The binder covered a surface formed mainly by helices of its target, a type II toxin-antitoxin system RelE/ParE family toxin, together with the edge of a neighbouring strand. Hydrophobic side chains lay in the middle of this surface, with acidic and basic ones around them. No binding was measured: the structures were computed, and every outcome was inferred from them.

Target sequence: MEFYSVLLKPSVEKDFRGLPKAILSRVFSAIENLGEEPFPSKAAKLEGMDRTFRIRIGDYRIIYEVEKTKKVITILYVRHRREVYRRF

Starting design, a 79-residue minibinder: MEKTKREKAIEFLEELREKARKNGLLSEEMDKDFDRALSKIRKGGSSRLYVLQVVYYYKDELSKVMDEDLKKQFREVVQ

Predicted complex (target, then binder):
């Protein structure tokens, strides 16, 4: 099985700082798993965005991009569901 | 020779753990989580991901021992 490299945009540090501890644990587990499975069944492609996906973790969303040819996943941000729609 | 980002991350986590231990802030569970993160980094895992996991999961404890030098090291690893 081929593994994807997982990169985090700089702003993700601030996002992690604000997460409740239980959510942070689940977010990290999901991100770690993306390296092995970049398209888990619960991921949904974002409408109007190229190669951008979301995973739901409670009231929070992990937003990430997948570059298949380079096998890279980039975590763009982790935000409360209400904050996600405001940025797009 | 300049240290790699992986080497910097390992050094940072080891120093951070030792400071937590010296200050009585290193629980058995936290110590195991440091070991896991270090193991993953040494095996080629993302240094940024695992450093962020430990630091922010234990931010209440670790913020108490992060001096300015450790803060600079942290930023170098997660930047």
């Amino acid at each position: 099985m081929e593994f994807y490299s997982v990169l985090l945009k700089p702003s993700v540090e601030k996002d992690f700082r604000g997460l409740p501890k239980a959510i942070l644990s689940r977010v990290f587990s999901a991100i770690e798993n993306l390296g092995e499975e970049p398209f888990p069944s619960k991921a949904a492609k974002l409408e109007g965005m190229d190669r951008t996906f979301r995973i739901r973790i409670g009231d929070y969303r992990i937003i990430y991009e997948v570059e298949k040819t380079k096998k890279v996943i980039t975590i763009l941000y982790v935000r409360h569901r209400r904050e996600v729609y405001r940025r797009f | 020779m300049e240290k790699t980002k992986r080497e910097k991350a390992i050094e940072f986590l080891e120093e951070l753990r030792e400071k937590a231990r010296k200050n009585g802030l290193l629980s058995e569970e936290m110590d195991k989580d440091f070991d896991r993160a270090l193991s993953k980094i040494r095996k080629g895992g993302s240094s940024r991901l695992y450093v962020l996991q430990v630091v922010y999961y234990y931010k209440d404890e670790l913020s108490k021992v992060m001096d300015e030098d450790l803060k600079k090291q942290f930023r170098e690893v997660v930047q």

In the starting model, the binder's third helix supplied most of the interface. Its L49, L52 and Q53 lay against the hydrophobic patch formed by target L8, F16, F28 and I31, while R48, Y50, Y56 and K59 made hydrogen bonds around the margin. From the second helix, binder R36 and K40 formed salt bridges with target E32. A script chose the mutations, all in the binder, and each mutant was built from and compared with the running best, initially the starting design.

The first mutant combined L49F, Y57H and K59M. L49 had rested against target L8, F28 and I31, Y57 had touched target K21, and K59 had hydrogen-bonded to the backbone of target R17. The combination was predicted to weaken binding. F49 kept F28 and I31 but exchanged L8 for E32, H57 made a backbone hydrogen bond with K21, and M59 had no lasting contact. The lost lysine bond or the bulkier residue at 49 could have contributed, but their effects were not separable.

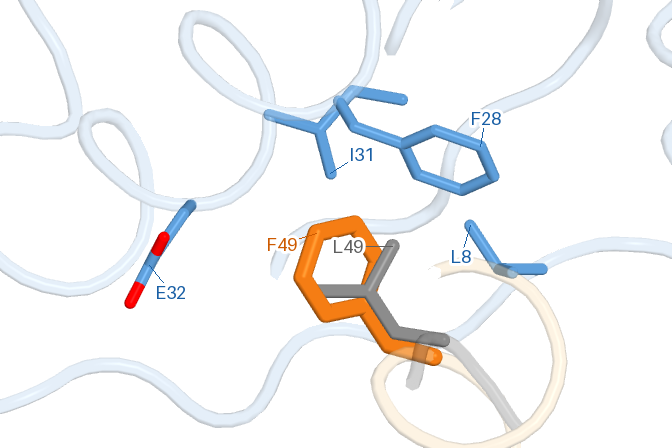
L49F beside target L8, F28, I31 and E32, with the old side chain in gray, the new one in orange and target residues in blue. Dashes in these pictures mark polar contacts in a single prediction; a bond that most other predictions lack is treated as absent in the text.

K59S alone shortened the lysine that reached the backbone of target R17. Weaker binding was predicted, and the mutant could not be placed reliably on the target. Serine can donate a hydrogen bond, but it was probably too short to span the same gap.

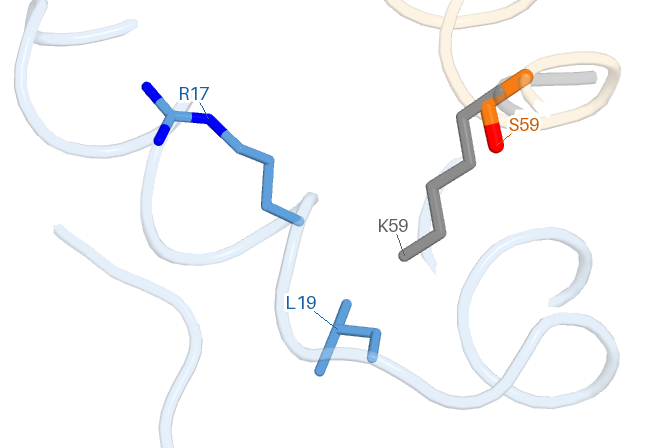
K59S with target R17 and L19.

K40M and S46L were introduced together. K40 had paired with target E32, and S46, in the loop before the third helix, had only grazed target V6. This pair was predicted to strengthen binding and became the running best. L46 settled against target V6 and L8, binder L49 gained contact with target F16, and M40 merely brushed E32. Added nonpolar contact may have outweighed the lost salt bridge, particularly as binder R36 still paired with E32, although neither mutation was tested alone.

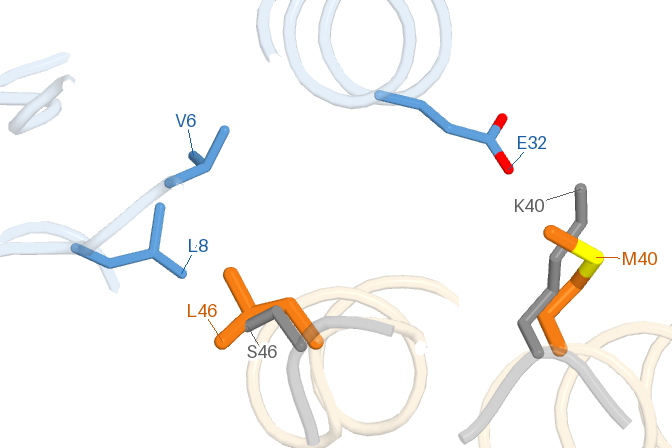
S46L and K40M with target V6, L8 and E32.

The next mutant carried L46F, Y57Q and F74Y. In the running best, L46 covered target V6 and L8, Y57 lay along target K21 and L24, and F74, in the fourth helix, skimmed target E13. Predicted binding weakened sharply, and no dependable binding arrangement emerged. A rigid ring at 46 may have fitted the strand poorly, or glutamine may have offered too little nonpolar surface at 57.

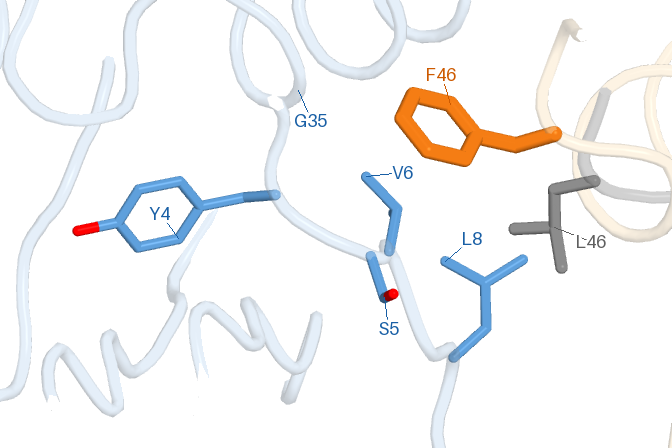
L46F near target Y4, S5, V6, L8 and G35.

Y56F removed only a hydroxyl group, from a tyrosine that hydrogen-bonded to target E13 and R17 and leaned against both of them and F16. It was predicted to weaken binding substantially. F56 touched the same residues without the hydrogen bonds, and binder L46 lost contact with target L8. Because the ring contacts survived, the hydroxyl was the likely source of the difference, giving these charged side chains a polar partner that phenylalanine could not supply.

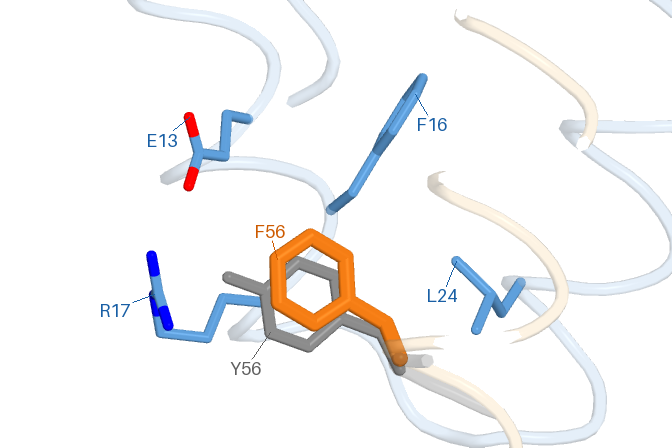
Y56F among target E13, F16, R17 and L24.

L46Y and Y57W enlarged the leucine over target V6 and L8 and the tyrosine beside target K21 and L24. The prediction was for much weaker binding, with the binder's position left uncertain. Crowding at either site was plausible, but no trustworthy contacts were available to show it.

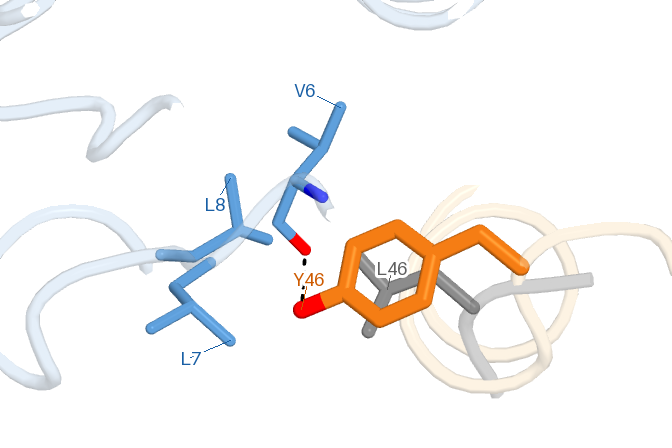
L46Y alongside target V6, L7 and L8.

R36A and R48K replaced the arginine that formed a salt bridge with target E32 and the one that lay against target L8 and hydrogen-bonded to its backbone. Together they were predicted to weaken binding greatly. A36 no longer engaged the target, and K48 still touched L8 but lacked the hydrogen bond. With K40 already replaced, E32 was left without a salt bridge from the binder. That was a plausible cause, though the change at 48 could not be excluded.

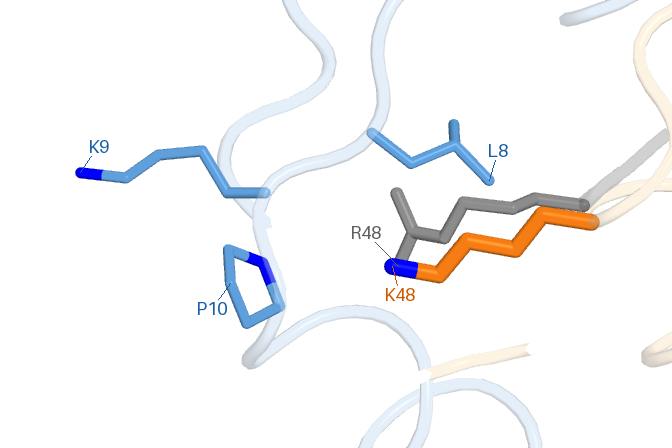
R48K next to target L8, K9 and P10.

Q53S, Y57M and K59H all fell along the third helix, where the original residues met target F28, target K21 and L24, and the backbone of target R17, respectively. A large loss of binding strength was predicted, and the model gave no reliable complex. Serine probably covered less of F28, and histidine lacked the reach of lysine, but no single mutation could be held responsible.

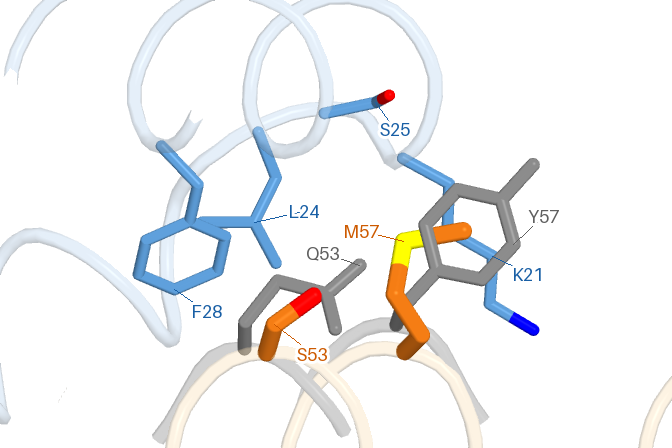
Y57M and Q53S with target K21, L24, S25 and F28.

In the mutant with L52I and Y57H, the affected residues were the leucine against target E13 and F16 and the tyrosine against target K21 and L24. Binding was predicted to weaken. I52 kept the same partners, while H57 retained K21, lost L24 and hydrogen-bonded to target S25. The new bond may not have compensated for the lost nonpolar contact, and isoleucine, which branches close to the backbone, may have suited the helix less well than leucine.

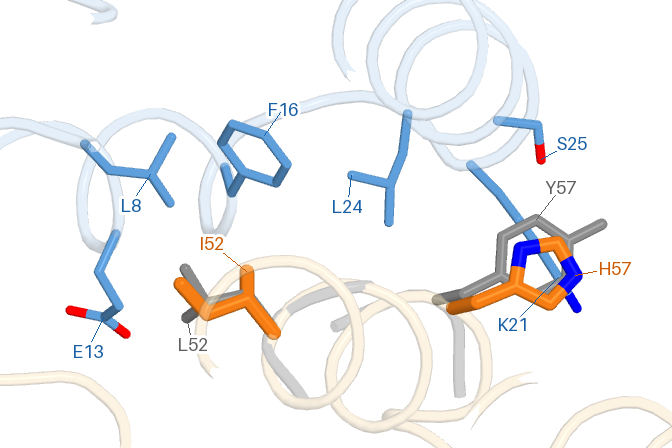
Y57H and L52I with target L8, E13, F16, K21, L24 and S25.

R36Q, Y50V and L52M came next. R36 had paired with target E32, Y50 had hydrogen-bonded to that glutamate while touching it and target F28, and L52 had met target E13 and F16. These mutations were predicted to weaken binding severely, and the binder had no well-defined placement. Glutamine carries no charge and valine no hydroxyl, so reduced polar support for E32 was a reasonable explanation, with the role of M52 unresolved.

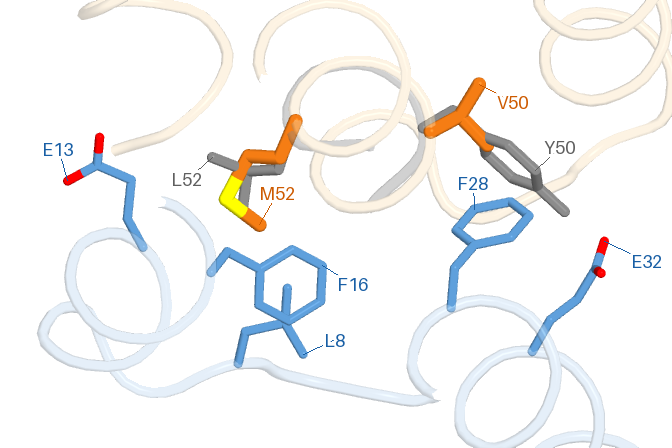
L52M and Y50V with target L8, E13, F16, F28 and E32.

Another mutant joined R48Q, L49R and Y56K. R48 had bonded to the backbone of target L8, L49 had nestled among target F16, F28, I31 and E32, and Y56 had hydrogen-bonded to target E13 and R17. Far weaker binding was predicted, without a credible docked structure. Arginine at 49 would have pushed a charge into a largely hydrophobic site, and lysine at 56 gave up both ring and hydroxyl. Either could have been costly.

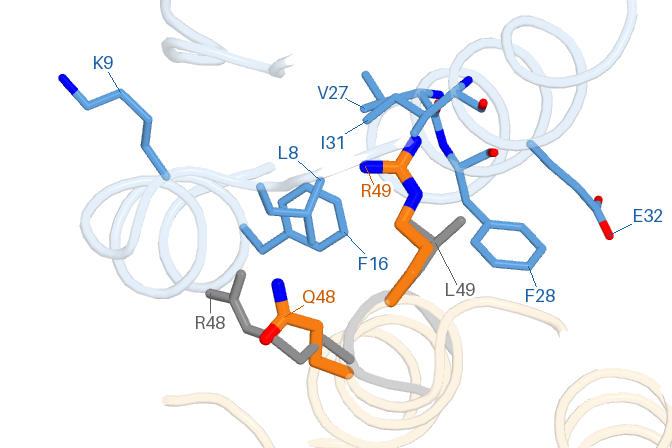
L49R and R48Q, laid onto the earlier design's pose, with target L8, K9, F16, V27, F28, I31 and E32.

R48F was tested alone, replacing the arginine that ran along target L8 and bonded to its backbone. It was predicted to weaken binding markedly and left the binding mode unresolved. A bulky, rigid ring may have been hard to accommodate beside the strand's polar backbone, so the result did not establish that arginine itself was required.

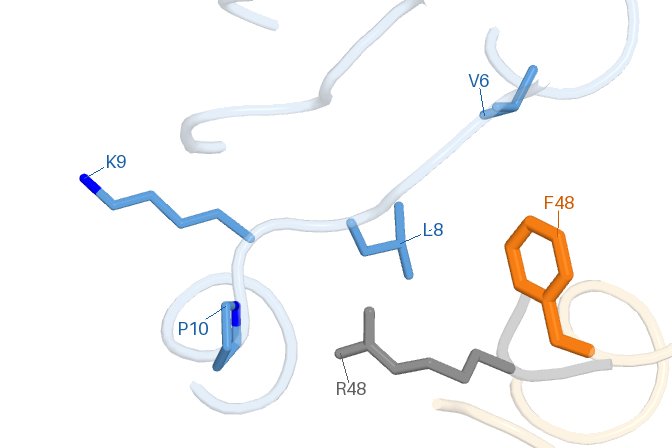
R48F near target V6, L8, K9 and P10.

R48Y and L49M changed the same arginine at target L8 and the adjacent leucine, which contacted target F16, F28, I31 and E32. Here the prediction was a steep weakening of binding, and the complex could not be modelled with confidence. This agreed with a poor fit for aromatic rings at 48, although the more flexible methionine at 49 may also have contributed.

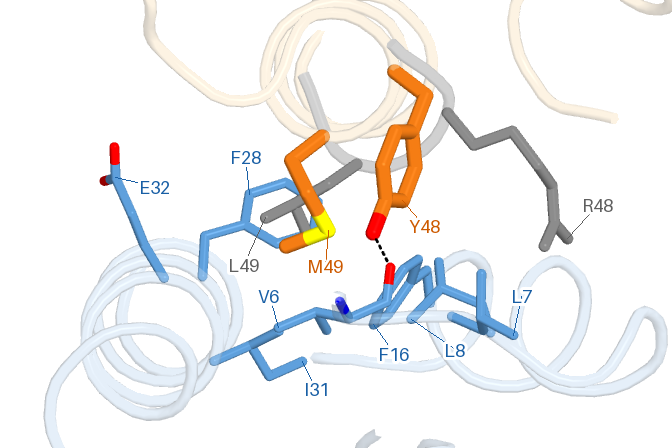
L49M and R48Y with target V6, L7, L8, F16, F28, I31 and E32.

L52V and Y57F trimmed the leucine facing target E13 and F16 and removed the hydroxyl from the tyrosine at target K21 and L24. The pair was predicted to weaken binding considerably. Both new residues nevertheless kept their partners, F57 added a backbone hydrogen bond with K21, and binder L46 gained target L7. The contacts did not explain the result, though valine shares the branching that made isoleucine a possible liability in this helix.

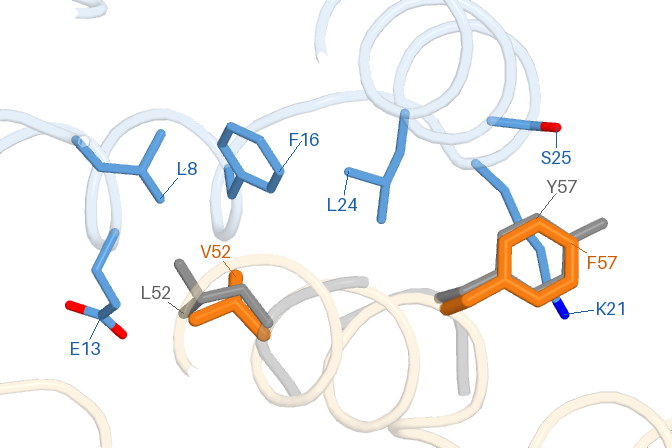
Y57F and L52V with target L8, E13, F16, K21, L24 and S25.

L49F was then examined by itself, at the leucine seated among target F16, F28, I31 and E32. Predicted binding was much weaker. F49 reached target L8 but lost F16, and contacts also disappeared between binder L46 and target L8, binder Y50 and target F28, and binder Y56 and target F16. The spread of these losses suggested that the ring was too large for the site and displaced its neighbours.

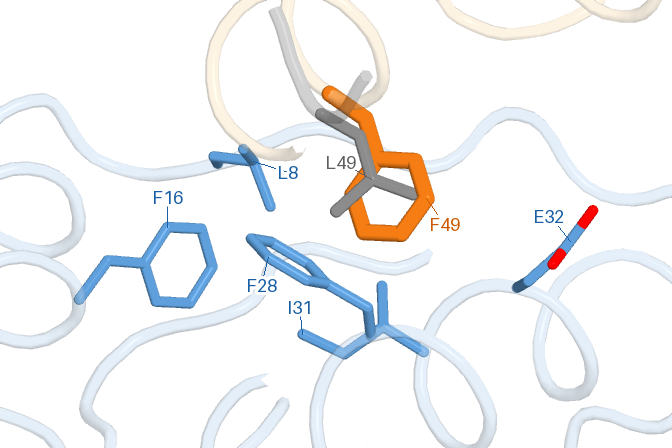
L49F among target L8, F16, F28, I31 and E32.

Q53Y put an aromatic ring in place of the glutamine that touched target F28. It was predicted to strengthen binding greatly, and this mutant became the running best. Y53 lay across target L24, S25 and F28, and binder Y57 also reached S25. The ring probably covered a partly nonpolar stretch of target helix that glutamine had left exposed, and as a lone mutation it could be credited with the gain.

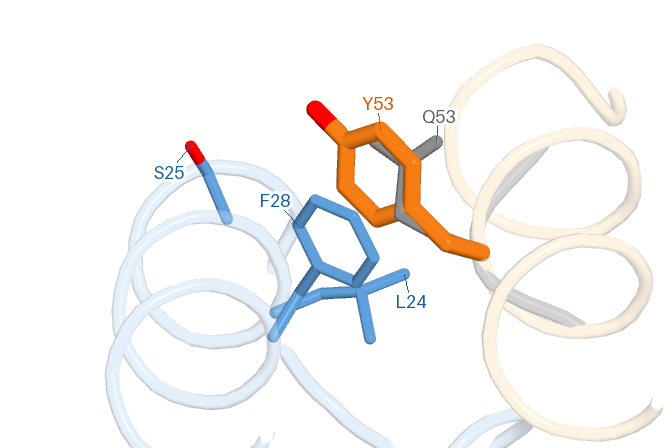
Q53Y with target L24, S25 and F28.

K32R, L46S and R48A were applied to that design. Binder K32 had no persistent target contact, L46 covered target V6 and L8, and R48 touched L8 and bonded to its backbone. The set was predicted to strengthen binding and replaced the running best. The restored S46 touched V6 and hydrogen-bonded to its backbone, whereas R32 and A48 made no stable target contacts. Binder F74 came against target E13, and binder Y57 lost target S25. Smaller residues at 46 and 48 may have let the loop settle against the strand, though no mutation was isolated. In this setting, neither L46 nor R48 was needed.

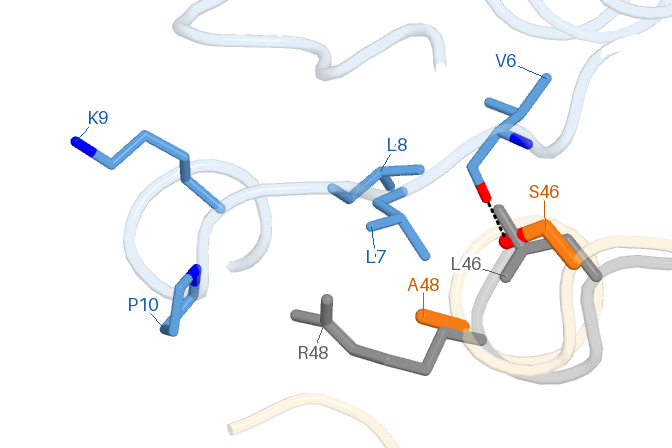
L46S and R48A along target V6, L7, L8, K9 and P10.

This mutant was the best overall, with a confidently modelled interface and much stronger predicted binding than the starting design. It retained K32R, K40M, R48A and Q53Y, and position 46 had returned to serine.

Final design: MEKTKREKAIEFLEELREKARKNGLLSEEMDRDFDRALSMIRKGGSSALYVLYVVYYYKDELSKVMDEDLKKQFREVVQ

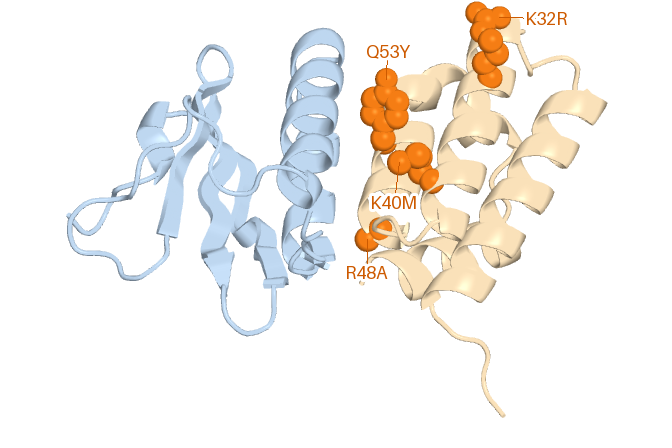
The final complex, with the target in pale blue, the binder in pale orange and side chains that differ from the start as orange spheres.

The predictions favored a binder whose third helix fitted closely over target F16, L24, F28 and I31. Binder position 49 was best served by leucine, position 53 by a tyrosine covering target L24 and F28, and position 56 by a tyrosine whose hydroxyl could bond to target E13. Leucine at 52, tyrosine at 57, and the R36 and Y50 partners of target E32 were also favored, although these were only changed in combination. Binder F74 and V78 added contact with target E13. Beside the target strand, the best model paired a backbone-bonding serine at 46 with a small alanine at 48. Single mutations argued against phenylalanine at 48, 49 or 56 and against shortening K59 to serine. Combined mutations suggested, less firmly, avoiding rings at 46, a charge at 49, branching near the backbone at 52, and leaving target E32 without a positively charged partner.